The starting design was a nanobody (VHH) modelled against a maleylpyruvate isomerase N-terminal domain-containing protein from Paenibacillus.

Target sequence: MATIAKTSEDLEGWIAFLAALSPYSDELTCEPIAGKWSIQDVVSHIMGWDKNFTKALIQIIDKGQVMLKEHPDVQTFNDSSVAFGRTMKPHDLLNEAIAQRKQMIAKL

Starting nanobody, numbered sequentially like the target: EVQLQASGGGFVQPGGSLRLSCAASGYTSSIPAMGWFRQAPGKEREFVSAINTWVTSITYYADSVKGRFTISRDNSKNTVYLQMNSLRAEDTATYYCAPLVYNRKTGKWEPYDYWGQGTQVTVSS

Computed backbone of the complex, before any changes:
């Protein structure tokens, strides 16, 4: 129970971090910070994996096992997540990433 | 390959309504932001509306169409709709659907890749 509580606390820290980014402009979050990715690209990347994990949790709850139909290689999955995030206004991306993390935590 | 097919255009009197459809195929994972542009003869391409769905559906509209047009998405059919009400002569154009990216440096929506031939909307008194 202590380990689960600490893990939930750590996961909720991401929500707090995203909320703290909200008042800053696109200029601060659009520039690359590591290789080709901006802060927003990192957020999109994590949001994609949160969605994938949420799907797995729902399958475990509903069917007792994970039955994901497609398993793309990690690079293809990450590229798709980043591409999707780039279709969003930065503020909307932050809000959707928060919502996605909350959905994941709710299924733990 | 992603394929997009816009339909539902036609001739309508001012004040009338039309509903455009955009069927998308070829997506294997997350559905990107989708939307509508229009172009009248001799004019530049103009953003109309966009919809993006991750957890919630987020919609965007050009100022010229706010309150008159409504964009929606049916993910079960992988189809985007544009309900156009209170049509005006200035809405006359070829309407194109496309996957969209938001250009964070210009603050503008840009079509990504392919969008097909479009569907004609003509508003005439």
């Amino acid at each position: 129970m202590a380990t689960i509580a600490k893990t939930s606390e750590d996961l909720e820290g991401w929500i707090a971090f995203l909320a703290a980014l909200s008042p800053y402009s696109d200029e601060l979050t659009c520039e690359p910070i590591a290789g080709k990715w901006s802060i927003q690209d990192v957020v999109s990347h994590i949001m994609g994996w949160d969605k994938n994990f949420t799907k797995a949790l729902i399958q475990i709850i509903d069917k007792g096992q994970v039955m994901l139909k497609e398993h793309p290689d990690v690079q293809t999955f990450n590229d798709s997540s980043v591409a999707f995030g780039r279709t969003m206004k930065p503020h909307d991306l932050l809000n959707e990433a928060i919502a996605q993390r909350k959905q994941m935590i709710a299924k733990l | 390959e992603v394929q997009l097919q816009a339909s539902g255009g036609g001739f309508v009197q001012p004040g009338g309504s039309l509903r455009l459809s955009c069927a998308a195929s070829g997506y294997t994972s997350s559905i990107p932001a989708m939307g509508w542009f229009r172009q009248a003869p001799g004019k530049e391409r103009e953003f109309v509306s966009a919809i993006n769905t991750w957890v919630t559906s987020i919609t965007y509209y050009a100022d010229s169409v706010k309150g008159r047009f409504t964009i929606s998405r049916d993910n079960s059919k992988n189809t985007v709709y544009l309900q156009m009400n209170s049509l005006r002569a200035e809405d006359t154009a070829t309407y194109y659907c496309a996957p969209l990216v938001y250009n964070r440096k210009t603050g503008k929506w840009e079509p990504y890749d392919y969008w097909g031939q479009g569907t004609q909307v003509t508003v005439s008194s």

The nanobody sat on a mostly helical surface. In CDR2, W54 lay against target M47, G48, K51, F84 and E96, while V55 and T56 hydrogen-bonded to that same glutamate. Framework residue Y60 met target K89 and D92, and CDR3 placed Y102 and R104 around target P90. All structures and binding outcomes described here were computed rather than measured.

## Candidate 1

The first candidate combined I58Y, V101N and R104Y. I58 had rested on target D92 and E96, V101 had grazed target R86 and T87, and R104 had hydrogen-bonded to the target's Q40 and G85 backbone. With these substitutions, the binder was predicted to grip far more loosely than the starting design. No reliable pose emerged, so the contacts could not explain the loss.

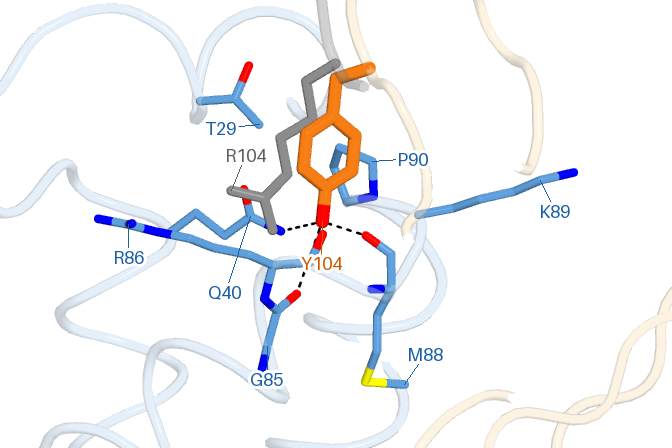
R104Y near target Q40, G85 and P90, with the old side chain gray, the new one orange and target residues blue. The close-ups each come from a single predicted structure, whose polar contacts are dashed; the text goes by what most predictions agree on, which may be fewer bonds.

## Candidate 2

Next came I31S, N52R and Y102D. I31 had brushed target F84, N52 had hydrogen-bonded to target T87, and Y102 had covered target M88, K89 and P90. The predicted effect was much weaker binding. The pose was uncertain, but arginine may have crowded its site, and aspartate offered little of tyrosine's packing surface.

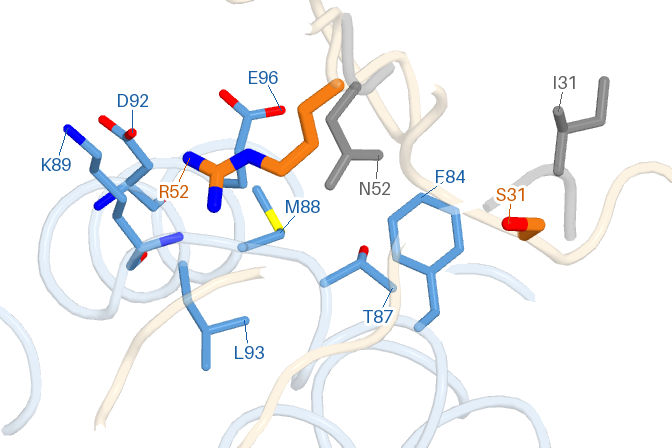
N52R and I31S, laid onto the earlier pose, near target F84, T87 and M88.

## Candidate 3

T56Y replaced a threonine that had hydrogen-bonded to target E96 through both backbone and side chain. Predicted affinity turned out lower, and the starting design remained the current lead. The tyrosine could not be placed with confidence; plausibly its hydroxyl sat too far from the backbone to reproduce threonine's short-range bond.

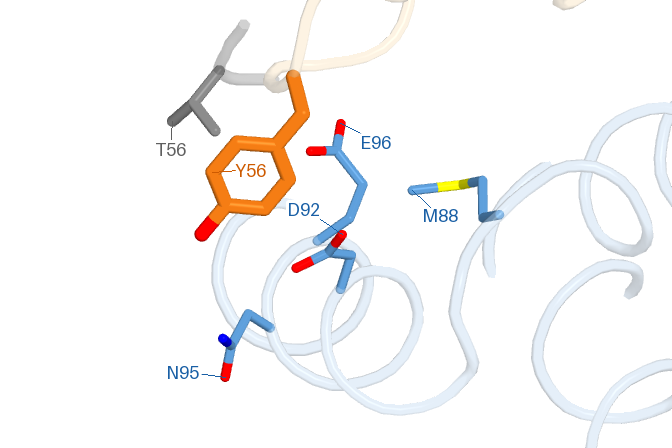
T56Y beside target D92, N95 and E96.

## Candidate 4

L100P altered a CDR3 residue that had only skimmed target T87. Following this substitution, the nanobody was expected to bind more tightly, and it became the current lead.

Proline made no more contact than leucine, but other residues shifted. Binder P32 now met target F84, binder N52 reached target M88, and binder Y60 hydrogen-bonded to the target's K89 backbone, although binder W54 left target E96. Proline restricts backbone rotation, so it may have helped by shaping the loop.

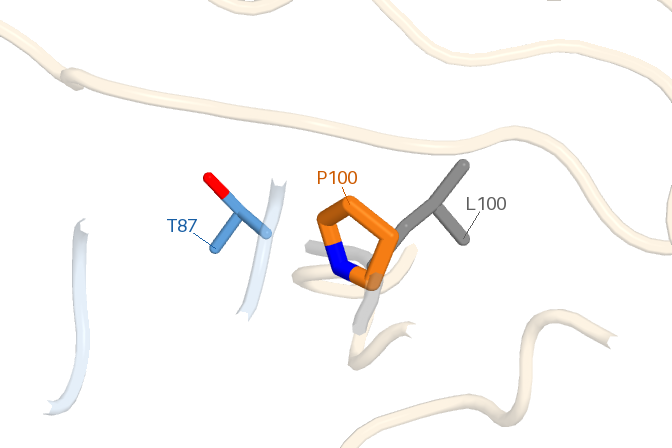
L100P beside target T87.

## Candidate 5

This candidate carried T53W, V55Y, I58K and V101E. T53 and V101 had been peripheral, I58 had touched target D92 and E96, and V55 had nestled against target A99, Q100 and Q103. With all four introduced, the nanobody became a weaker binder in the prediction.

K58 formed a salt bridge with target D92, but Y55 moved onto target M47, G48, K51 and F84, the patch used by binder W54. That tryptophan lost target M47 and its hydrogen bond to target Q100, suggesting that the neighboring rings competed for one site.

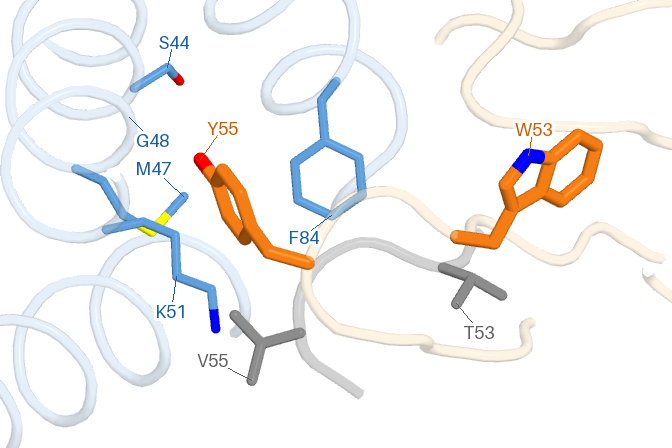
V55Y and T53W near target M47, K51 and F84, with the old binder laid onto the new pose.

## Candidate 6

V101I, Y102E and R104E all fell in CDR3. V101 had hardly engaged the target, Y102 had lain across target M88 to P90, and R104, in the current lead, had formed a salt bridge with target D41. The modelled grip was far looser, with no dependable pose. Losing the ring and putting negative charge near an aspartate could both have contributed.

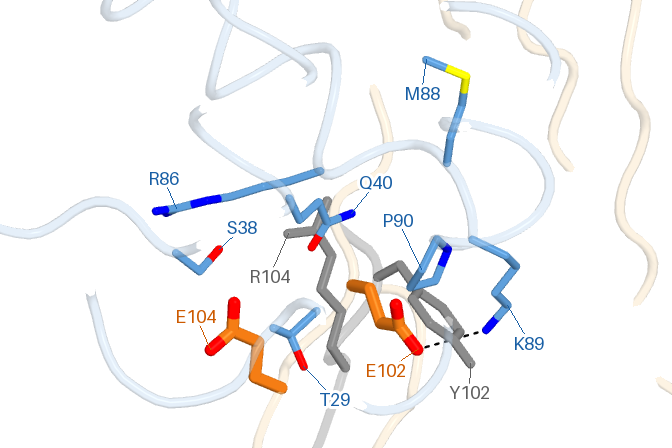
R104E and Y102E near target Q40, R86, K89 and P90.

## Candidate 7

N52T, T56R, Y102D and R104W changed residues that had hydrogen-bonded to target T87, E96, R86 and Q40, respectively. The computed effect was a large weakening of binding. No convincing pose was found, and with both CDR2 and CDR3 disturbed, no single substitution could be blamed.

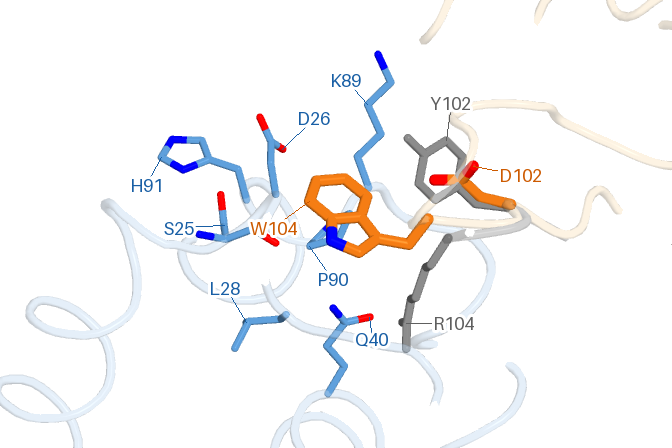
R104W and Y102D, laid onto the earlier pose, near target D26, Q40 and P90.

## Candidate 8

Here V55I and I58V accompanied P100V and Y102H. V55 and I58 had lined the target helix around E96, P100 had grazed target T87, and Y102 had covered target M88 to P90. Predicted affinity came out far lower, and the pose was unresolved. Modest changes in shape may have added up, alongside removal of the helpful proline.

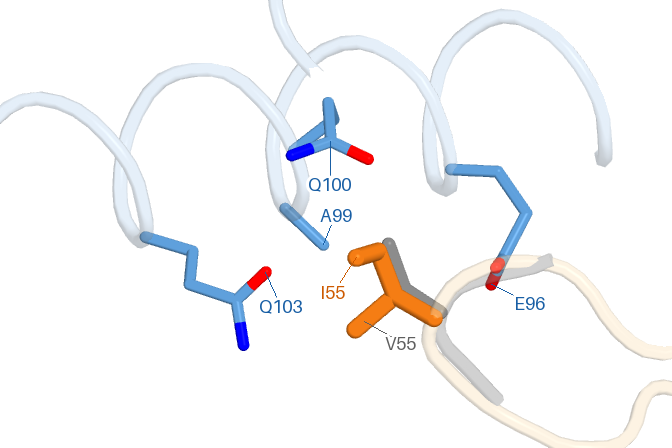
V55I among target E96, A99, Q100 and Q103.

## Candidate 9

T53S, T56I and R104P came together. T53 had brushed target F84, T56 had bonded to target E96, and R104 had engaged target Q40, D41 and G85. Following these substitutions, the nanobody was expected to bind less tightly.

S53 made no lasting contact. I56 lay against target N95, E96 and A99 but kept only its backbone hydrogen bond, while P104 touched target T29 and P90. The new packing apparently did not repay the lost polar interactions.

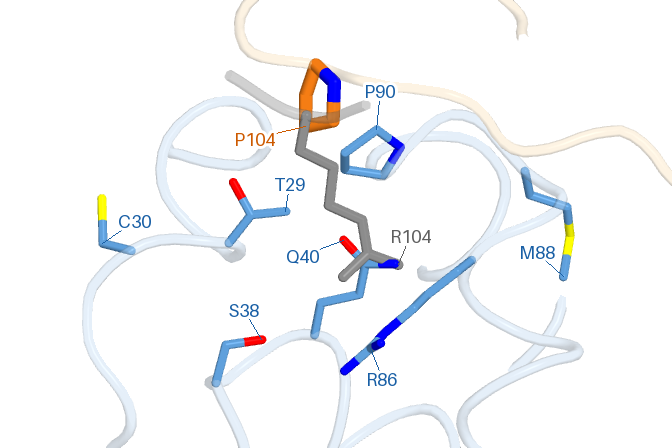
R104P near target T29, Q40 and P90.

## Candidate 10

Y102P was tried alone. The tyrosine had rested on target M88, K89 and P90 and shared a backbone-to-backbone hydrogen bond with target R86. Once proline was introduced, the design became a weaker predicted binder.

P102 touched only target R86 and T87, the hydrogen bond vanished, and binder R104 came off target P90. Proline has neither an aromatic ring nor a backbone NH, and either absence could have mattered.

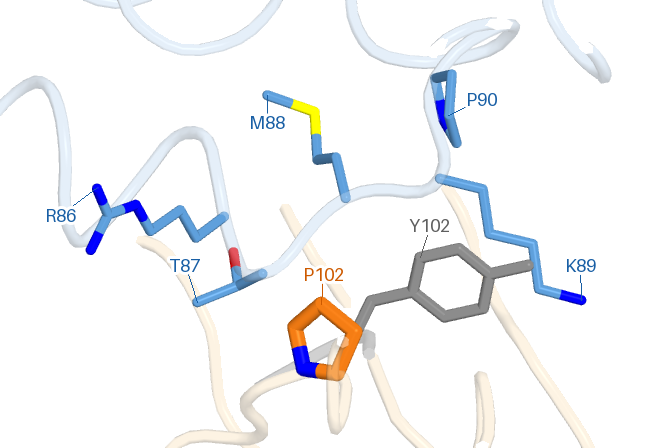
Y102P along target residues R86 to P90.

## Candidate 11

P32V, I58L, Y102I and R104I put branched aliphatic residues at four positions. P32 had met target F84, I58 had met target D92 and E96, and Y102 and R104 had shared target P90. The binder was predicted to hold on far more loosely than the current lead. Without a trustworthy pose the cause stayed unclear, though the result fitted the earlier losses on replacing Y102.

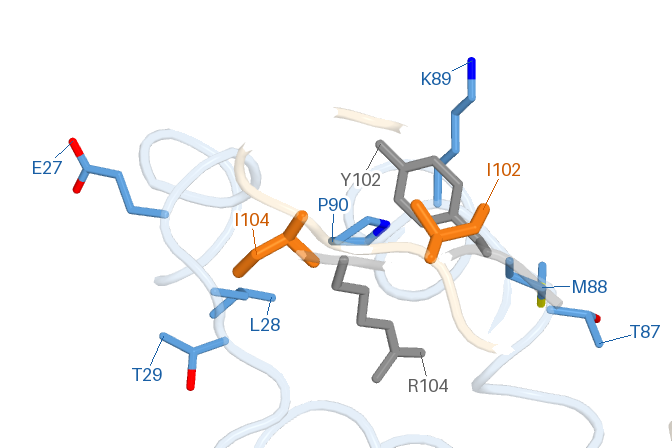
R104I and Y102I near target T29, M88, K89 and P90.

## Candidate 12

This candidate joined P32A, V55E and T56L. P32 had touched target F84, V55 had sat against target A99, Q100 and Q103, and T56 had bonded to target E96. The expected effect was far weaker binding.

A32 kept its contact, but E55 lost target Q100, and L56, despite new packing, offered no side-chain hydrogen bond. Target E96 had thus lost a polar partner and gained a like-charged neighbor, a plausible source of the penalty.

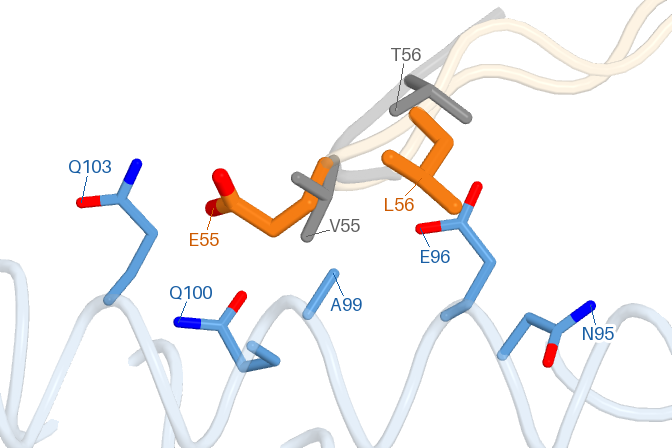
V55E and T56L against target E96, A99, Q100 and Q103.

## Candidate 13

N52L, T53A, I58Y and R104H followed. N52 had bonded to target T87, T53 had been marginal, I58 had touched target D92 and E96, and R104 had reached target Q40 and D41. Computed affinity was essentially unchanged, and the current lead stayed.

L52 rested on target T87 and M88, Y58 hydrogen-bonded to target E96, and H104 exchanged arginine's polar bonds for contact with target T29 and C30. Gains and losses may have cancelled; neither N52 nor R104 appeared indispensable.

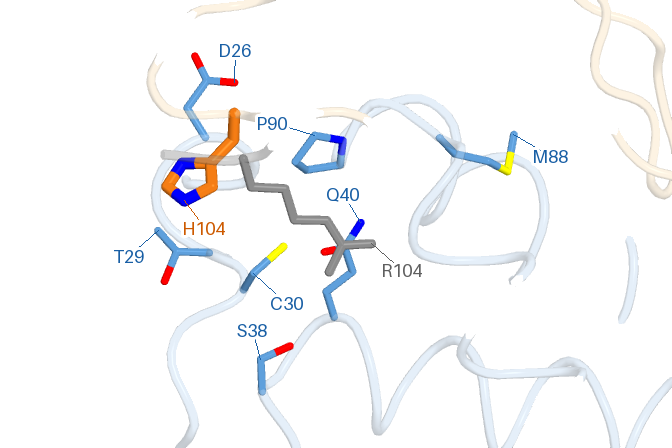
R104H near target T29, C30 and Q40.

## Candidate 14

A33S added a hydroxyl to a CDR1 alanine lying against target T87. The nanobody was expected to bind about as tightly as the current lead, and the substitution was not kept. Serine preserved the contact, and binder N52 also settled against that threonine. Either small side chain seemed to fit.

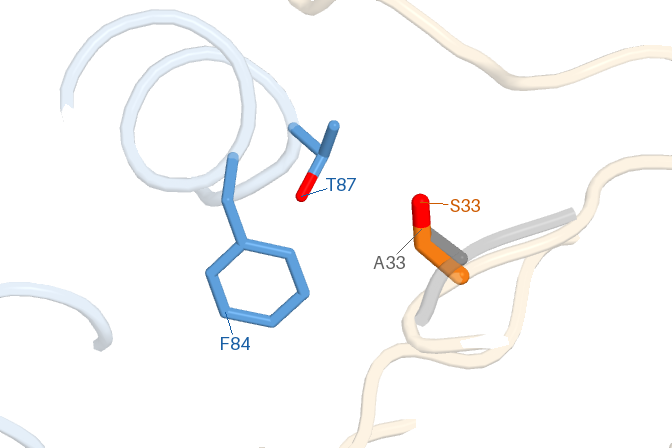
A33S beside target F84 and T87.

## Candidate 15

W54Y, V55G and I58V each shrank a CDR2 side chain. W54 had covered target M47, G48, K51 and F84, while V55 and I58 had lined the target helix from D92 to Q103. With these introduced, the design became a much weaker binder in the prediction. Its pose was uncertain, but so much lost bulk may have left the loop poorly seated.

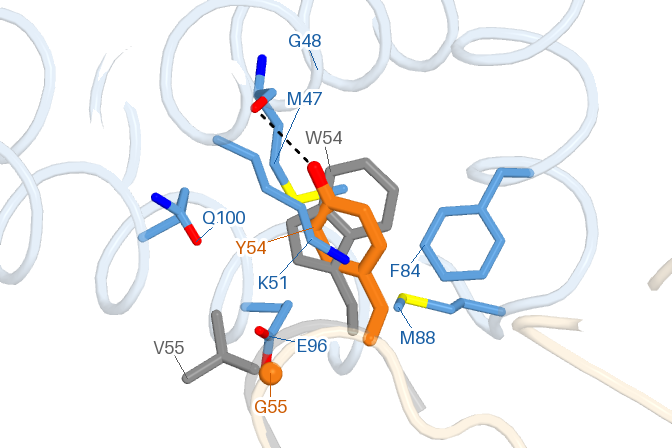
W54Y and V55G near target M47, K51, F84 and Q100.

## Candidate 16

N52V, W54F and V101E were combined. N52 had hydrogen-bonded to target T87 and W54 to target Q100, while V101 had grazed target R86. The binder was predicted to grip more tightly, and all three substitutions joined L100P in the current lead.

V52 fitted against target F84, T87 and M88, and binder I58 also reached that methionine. F54 contacted target M47, K51, F84, E96 and Q100, while E101 remained peripheral. Better nonpolar packing may have outweighed the lost hydrogen bonds, though no substitution was tested alone.

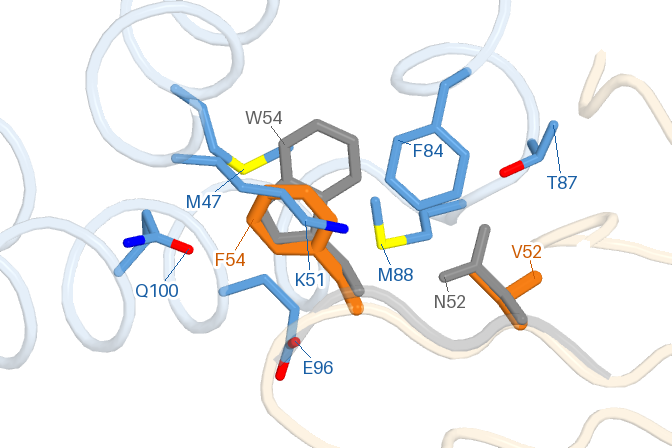
W54F and N52V among target M47, F84, T87 and M88.

## Candidate 17

P32A, T56N and W109F accompanied the reversal F54W. P32 and F54 had both touched target F84, T56 had bonded to target E96, and W109 had spanned target T87, M88 and K89. The predicted effect was stronger binding, and this candidate became the current lead.

W54 regained target G48 and the hydrogen bond to target Q100. N56 preserved threonine's bonding pattern, and A32 kept its contact. F109 touched only target K89, and binder R104 lost its bond to target Q40. Restoring the indole while retaining V52 may have helped, but the credit belonged to the set.

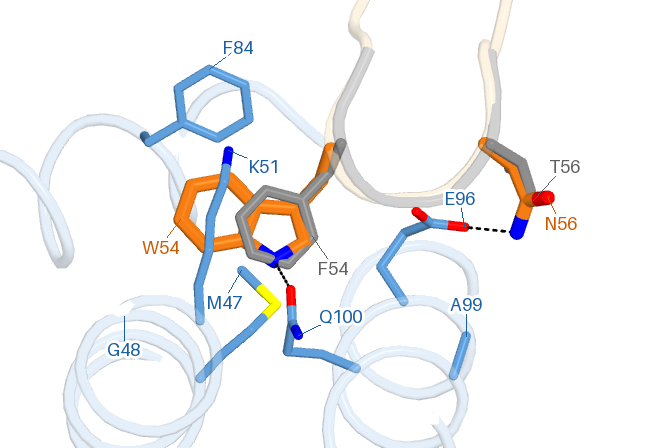
F54W and T56N near target G48, F84, E96 and Q100.

## What the predictions favored

Candidate 17 was the best design overall, carrying P32A, N52V, T56N, L100P, V101E and W109F. It was predicted to bind far better than the starting design, with moderate confidence in its modelled interface.

Final sequence: EVQLQASGGGFVQPGGSLRLSCAASGYTSSIAAMGWFRQAPGKEREFVSAIVTWVNSITYYADSVKGRFTISRDNSKNTVYLQMNSLRAEDTATYYCAPPEYNRKTGKFEPYDYWGQGTQVTVSS

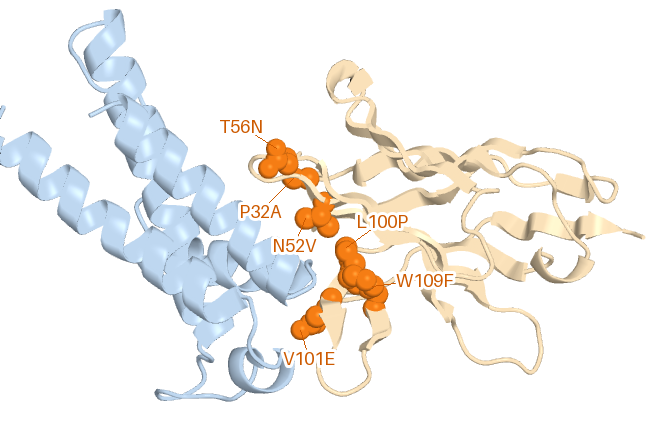
The final complex, with the target pale blue, the binder pale orange and side chains that differ from the start as orange spheres.

The predictions favored an aromatic residue, tryptophan or phenylalanine, at binder position 54 against target M47, K51 and F84. Beside it they favored compact valine at 55 and a small hydrogen-bond donor, threonine or asparagine, at 56 for target E96. Nonpolar binder V52 and I58 gathered around target M88, and binder Y60, never varied, bonded to target K89 and D92. In CDR3, proline at 100 was the only individually demonstrated improvement, and tyrosine at 102 suited the target's M88 to P90 stretch.

The predictions argued against replacing binder Y102, placing bulky residues at 56, or putting a large ring or negative charge at 55. Shrinking several CDR2 side chains together also fared badly, while position 104 tolerated histidine in one combination. Most of these warnings came from grouped substitutions, so they were less certain for any single residue.